Target, an antitoxin from Chloroflexota: MNDSKQIQEPRMSYTTSVLDLDKPVILERDGQPVAVLMSIQEYERYQTLVEQYQKLSALDARRAADRVVFGDLVGCALSSGEPIWSPTPEPRWRIPYRLFDGTLLAVVEVDARTQAVLLTEDERMTLLEQVERSVTAQDASV

Starting antibody Fv: VH: EVQLQQSGAELVKPGASVKLSCTASGFTITSFPMHWVKQRPEQGLEWIGRINAGYDVIRYDPKFQGKATITADTSSNSAYLQVSSLTSEDTAVYYCARGTFIPGSMGYWGQGTSVTVSS VL: DIQMTQTTSSLSASLGDRVTISCRASQDIRSFLNWYQQKPDGTVKLLIYYTSRLQSGVPSRFSGSGSGTDYSLTISNLEQEDVATYFCQQYRSLPYTFGGGTKLEIK

The predicted pose of the binder on its target:
Amino acid sequence: MNDSKQIQEPRMSYTTSVLDLDKPVILERDGQPVAVLMSIQEYERYQTLVEQYQKLSALDARRAADRVVFGDLVGCALSSGEPIWSPTPEPRWRIPYRLFDGTLLAVVEVDARTQAVLLTEDERMTLLEQVERSVTAQDASV
Amino acid sequence: EVQLQQSGAELVKPGASVKLSCTASGFTITSFPMHWVKQRPEQGLEWIGRINAGYDVIRYDPKFQGKATITADTSSNSAYLQVSSLTSEDTAVYYCARGTFIPGSMGYWGQGTSVTVSS
Amino acid sequence: DIQMTQTTSSLSASLGDRVTISCRASQDIRSFLNWYQQKPDGTVKLLIYYTSRLQSGVPSRFSGSGSGTDYSLTISNLEQEDVATYFCQQYRSLPYTFGGGTKLEIK
């Protein structure tokens, strides 16, 4: 039976044979999970996976926002920028959209868990009006 | 210069399918939406749908969903419209058009392709 | 679907006249409206986008106005080359829809 253990002394010296951690151990206080004990190798593997996931999640979010903005709304009038992580109140990617002179026109949010593009109908219309006001009626040469 | 060259006139039998082409020059079809518009004399102009090949976004008027299929081939810089299960109501001139930076504005039009469905 | 209505299907006018073509939407389209010219040979051109913005290469005698549900195209100083059918089109929402057209003739 793998019981949760309370770590009492931070300066205590351990040999690696005393803590043979095959799987994470949940530490509890009054029946509530409060911490996880794991090997340093497992922690480093977890950190690597989180970093890889965030890179892929950011790329996917930008692609999803670009599909809505460039594929459905305004074409090649804007450029998208690097996704900005926004963890609160809900985890979201924020993708800035700029005119070629650098002027920020919009920030499009993507739900980090679902990859849903969070543009309301009113926000879509506002972006379209802003592009119309910028007088970019002629296409850029491709 | 921006040009859209459409395929030639078609005479087809009811129940068959037809595939119309629209070849672009002066721009790359991945950079602008490509629209298809149907014109019957009594009905005026009807928007069929659009494709943005750069982002794989396709939109149809629900009336044409399942009837029309819009595709693009980036290697030939061409858009296509396939119309299936042809009836006399499909007799029309079909235009392709390139959008602008504003996806609902059709800035450049092909010459049109006449399709006649005849038994 | 948003319905676009051009109640005048045919219009005759003289050279040099000022002509106004009307277009009505079944609901507010927030100025997301275009005008197209179709010549007798079938050639189609965008004239006006976003209610009043002149497309590049279009003569300044063409102008557009309106808001909400009511829009118009005005041709001042009518010329022979203006013989065509004129269509309005909304892009407020999918599907995009056209008016029935107004055929302009010189008498």

The site comprised two largely helical stretches of the target, D66 to A77 and E121 onward, both mixing acidic and hydrophobic residues. The antibody's heavy chain (HC) covered the first and shared the second with its light chain (LC). Numbering is sequential along each chain, and residues without an HC or LC label are the target's. All structures and binding changes were computed predictions, not measurements.

## Variant 1

LC R30N/Y91N replaced an arginine that paired with E129 and lay against M125, and a tyrosine that touched L128 and hydrogen-bonded to E132. Predicted binding was far poorer, and the starting design remained the lead. No reliable complex emerged, but asparagine probably lacked the charge and reach to replace these residues.

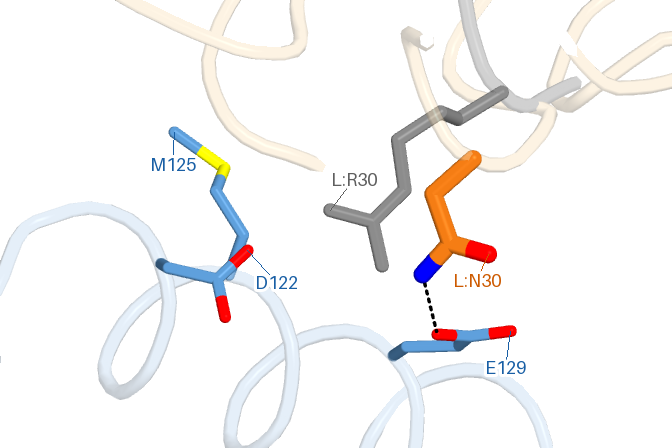
LC R30N (old side chain gray, new orange) beside target D122, M125 and E129 (blue). The close-ups each come from a single predicted structure, whose polar contacts are dashed; the description keeps to bonds found in a majority of the models.

## Variant 2

HC P33F changed a CDR-H1 proline that had no consistent contact. The variant was likely a tighter binder and became the current lead. Its ring rested on G71 and D72, plausibly using the room left by glycine's missing side chain, although HC P103 lost contact with V74.

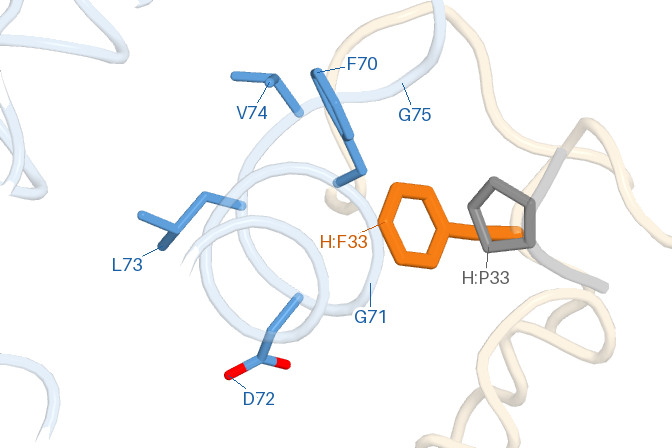
HC P33F near target F70 to G75.

## Variant 3

HC R59H/LC R92V removed a salt bridge to D72 and an arginine lying against M125. The modelled binder engaged the target less tightly, and the lead stood. The histidine hydrogen-bonded to D72 and the valine still touched M125, but HC R50 also lost its D72 salt bridge. Losing both ion pairs probably outweighed the few contacts gained elsewhere.

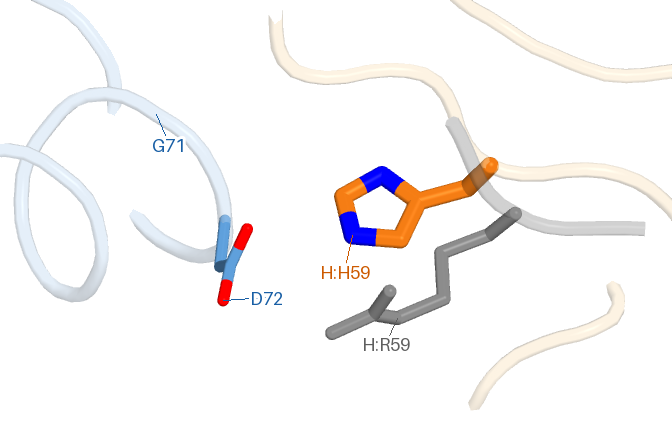
HC R59H with target G71 and D72.

## Variant 4

HC Y55F/LC R92K altered a tyrosine nestled against D66, R67, F70 and G71, along with the arginine on M125. The predicted grip stayed about the same, so neither mutation was kept. Both new residues preserved those contacts, suggesting that the tyrosine's hydroxyl was dispensable and that lysine could stand in for arginine.

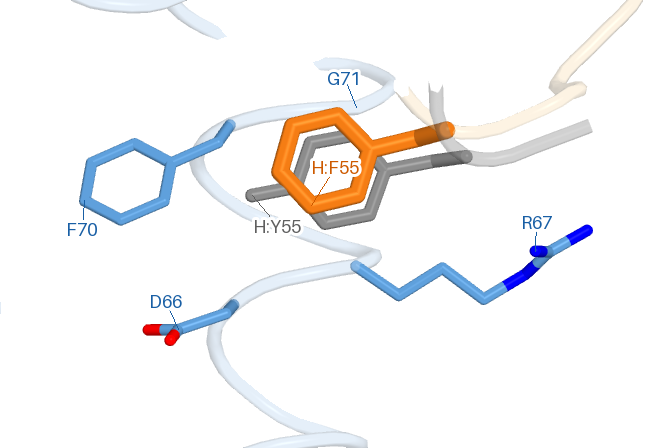
HC Y55F among target D66, R67, F70 and G71.

## Variant 5

HC Y55N/LC F32G replaced that same tyrosine and a phenylalanine covering M125, L128 and E129. Set against the current lead, this was a far weaker binder in the model and was discarded. It had no dependable pose to inspect, but removing a ring from each half of the interface likely cost too much packing.

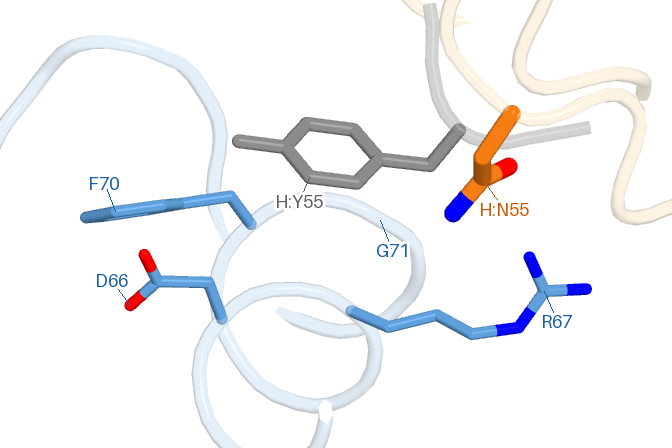
HC Y55N overlaid on the lead's pose, with target D66, R67, F70 and G71.

## Variant 6

HC F101L/LC R53T changed a ring touching C76, A77 and V135, and an arginine grazing T136. The variant was expected to bind about as avidly as the lead, which was retained. The leucine only brushed its neighbours and the threonine made no lasting contact, so neither original side chain seemed critical here.

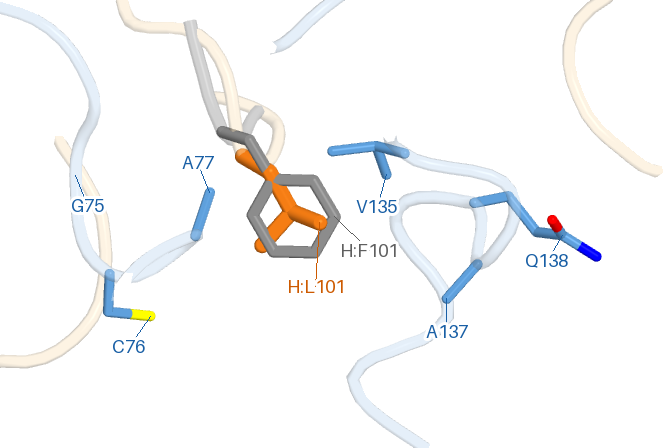
HC F101L near target G75, C76, A77 and V135.

## Variant 7

HC F33A/T100L removed the ring on G71 and D72 and replaced a CDR-H3 threonine with no regular partner. Predicted binding improved, and both mutations were carried forward. The alanine made no persistent contact, while the leucine reached Q138. That contact may have helped, or the pair may have let the loops settle better; either way, the ring was not essential.

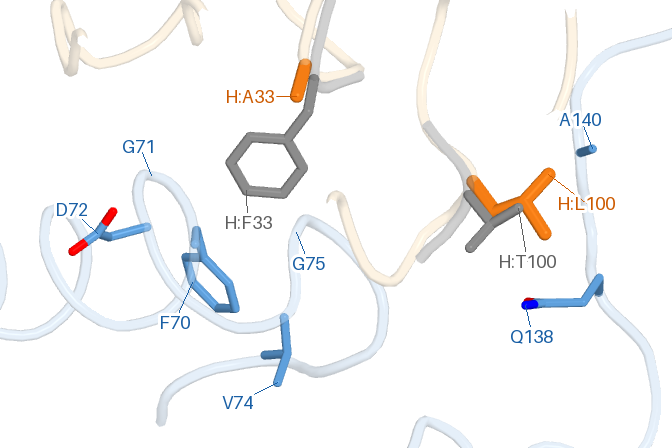
HC F33A/T100L with target G71, D72, Q138 and A140.

## Variant 8

HC Y108W/LC Y50D exchanged two tyrosines, the first without a stable contact and the second resting on E132. The result was likely a looser binder, leaving the lead unchanged. The tryptophan merely grazed D139. The aspartate paired with R133 but sat close to E132, where repulsion probably outweighed the new salt bridge.

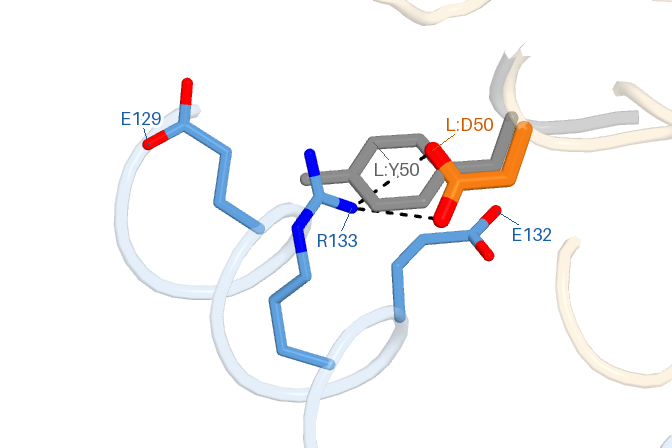
LC Y50D beside target E129, E132 and R133.

## Variant 9

HC A33P/L100I restored the original proline in place of a noncontacting alanine and changed the leucine on Q138. The modelled binder held the target less tightly and was dropped. Neither new residue made a consistent contact, though HC F101 gained V131. Isoleucine branches nearer the backbone and may have lacked leucine's reach, but the proline could also have contributed.

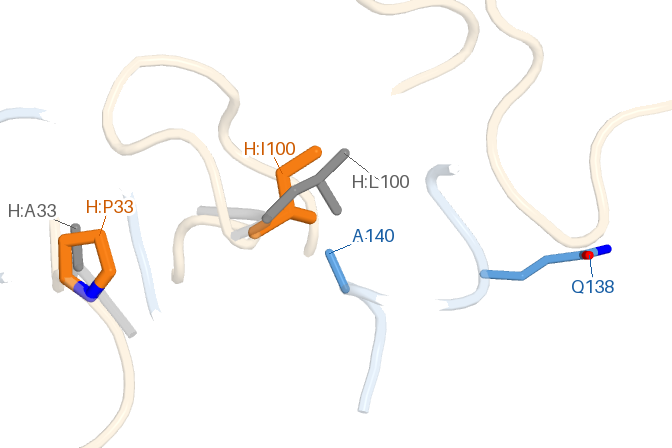
HC L100I/A33P, with target Q138 and A140.

## Variant 10

HC I102T/P103L changed an isoleucine touching V74, L128, V131 and E132, and a proline on L73 and V74. The predicted grip tightened, giving a new lead. The threonine kept L128 and E132 and added a hydrogen bond to the latter. The leucine lay against D72, L73 and G75, and HC F32 gained C76. A hydroxyl beside the glutamate and a loop freed from proline could both have helped.

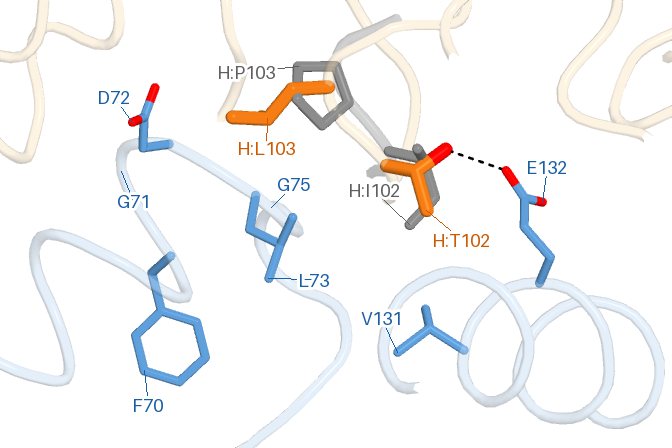
HC I102T/P103L with target D72, L73, G75 and E132.

## Variant 11

HC L103P/LC R30H replaced that leucine and an arginine now bridging D122 and E129 while touching M125. This variant was a weaker predicted binder, and the lead held. The proline returned to L73 and V74, the histidine found no regular partner, and LC F32 lost M125. The missing salt bridges were a likely cause, though the proline's share could not be separated.

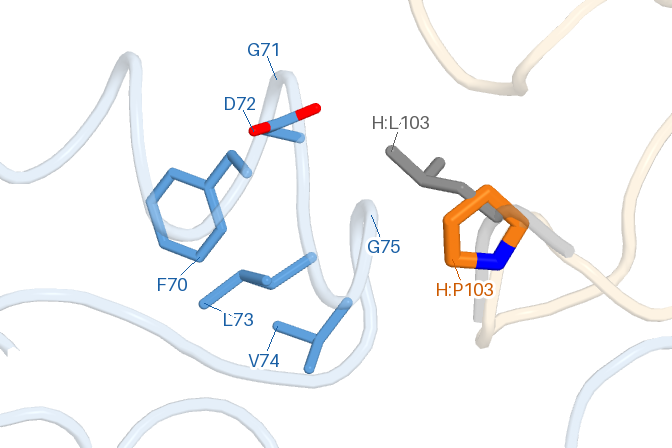
HC L103P near target D72 to G75.

## Variant 12

HC S31I enlarged a serine that only skimmed C76. The variant was expected to bind as avidly as the current lead and was not adopted. The isoleucine did pack against C76, but this extra contact apparently added little.

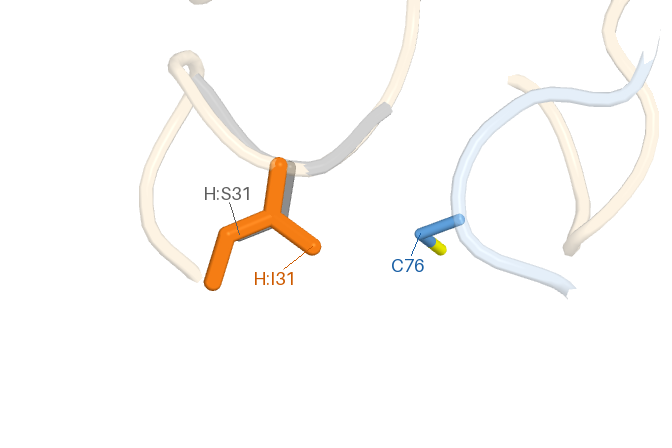
HC S31I beside target C76.

## Variant 13

HC N52R/L103V changed an asparagine that touched G71 and hydrogen-bonded to the F70 backbone, plus the leucine on D72, L73 and G75. Predicted binding was better, and this became the lead. The arginine kept the asparagine's contacts and also packed on F70. The valine touched D72, L73 and V74, with a backbone-to-backbone hydrogen bond to L73, while HC R50 gained a bond to the G71 backbone. These bonds probably outweighed some packing lost by HC Y55 and HC V57.

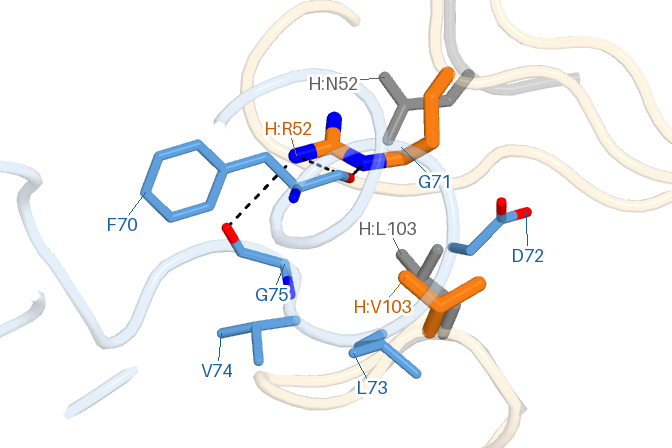
HC L103V/N52R along target F70 to G75.

## Variant 14

LC F32V/R92L replaced the ring over M125, L128 and E129, and an arginine that touched M125 and now paired with E121. The variant was likely a looser binder and was set aside. The valine reached only L128, and the leucine kept only M125. Reduced coverage of this helix and the lost ion pair were both plausible costs.

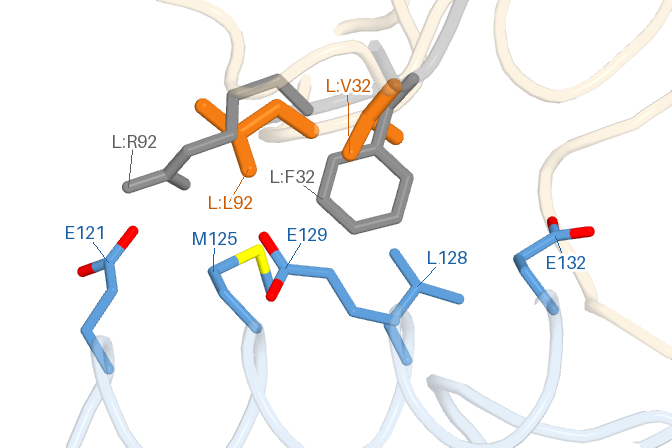
LC F32V/R92L with target E121, M125, L128 and E129.

## Variant 15

HC R52N/V103P restored the starting residues in place of the arginine on F70 and G71 and the valine on D72 to V74. The modelled binder engaged the target less tightly, so the lead stayed. HC Y55 regained its packing, but the arginine's packing on F70 and the backbone bonds to G71 and L73 disappeared. Proline cannot donate a backbone hydrogen bond, which may explain part of the decline.

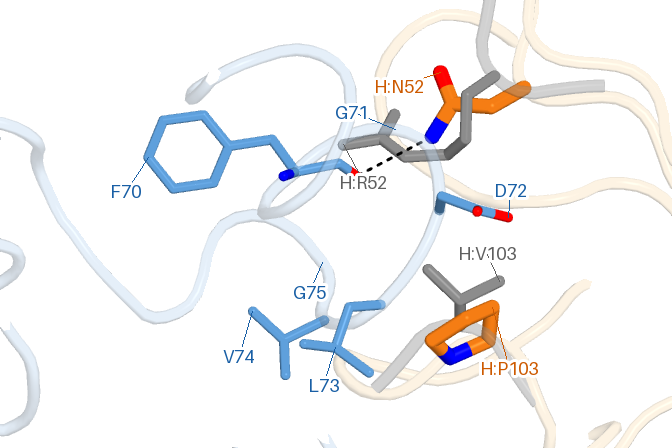
HC V103P/R52N along target F70 to G75.

## What the predictions favor

The best design was variant 13, carrying HC P33A/N52R/T100L/I102T/P103V with the LC unchanged. It had a confidently modelled interface and far better predicted binding than the start.

Its sequence: VH: EVQLQQSGAELVKPGASVKLSCTASGFTITSFAMHWVKQRPEQGLEWIGRIRAGYDVIRYDPKFQGKATITADTSSNSAYLQVSSLTSEDTAVYYCARGLFTVGSMGYWGQGTSVTVSS VL: DIQMTQTTSSLSASLGDRVTISCRASQDIRSFLNWYQQKPDGTVKLLIYYTSRLQSGVPSRFSGSGSGTDYSLTISNLEQEDVATYFCQQYRSLPYTFGGGTKLEIK

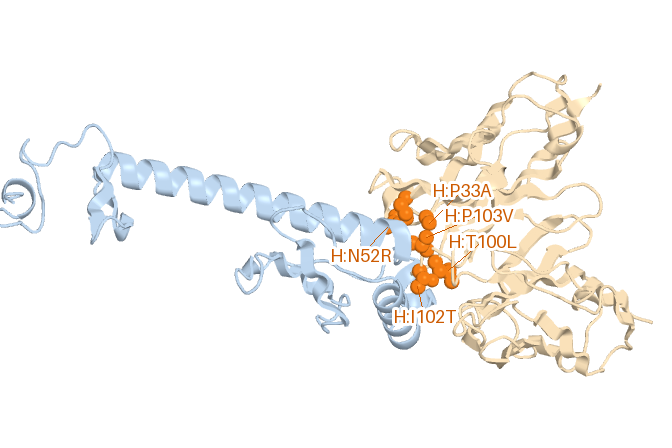
The final complex, with the target pale blue, the binder pale orange and side chains that differ from the start as orange spheres.

Most mutations came in pairs, so individual preferences remain inferences. The predictions favored positive charge facing the target's acids: HC R50 and HC R59 at D72, LC R30 at D122 and E129, and LC R92 at E121, where lysine seemed tolerated. They favored aromatic rings at HC 55, against D66 and F70, and at LC 32 and LC 91, over M125 and L128.

Around F70 to V74, the preferred combination was arginine at HC 52 and valine at HC 103, both bonding to the target backbone. Threonine at HC 102 suited E132. Alanine at HC 33 with leucine at HC 100 also did well, although neither was a main contact in the final model.

The changes to avoid were removing those positive charges, shrinking those rings, placing an acid at LC 50 beside E132, and returning proline to HC 33 or HC 103.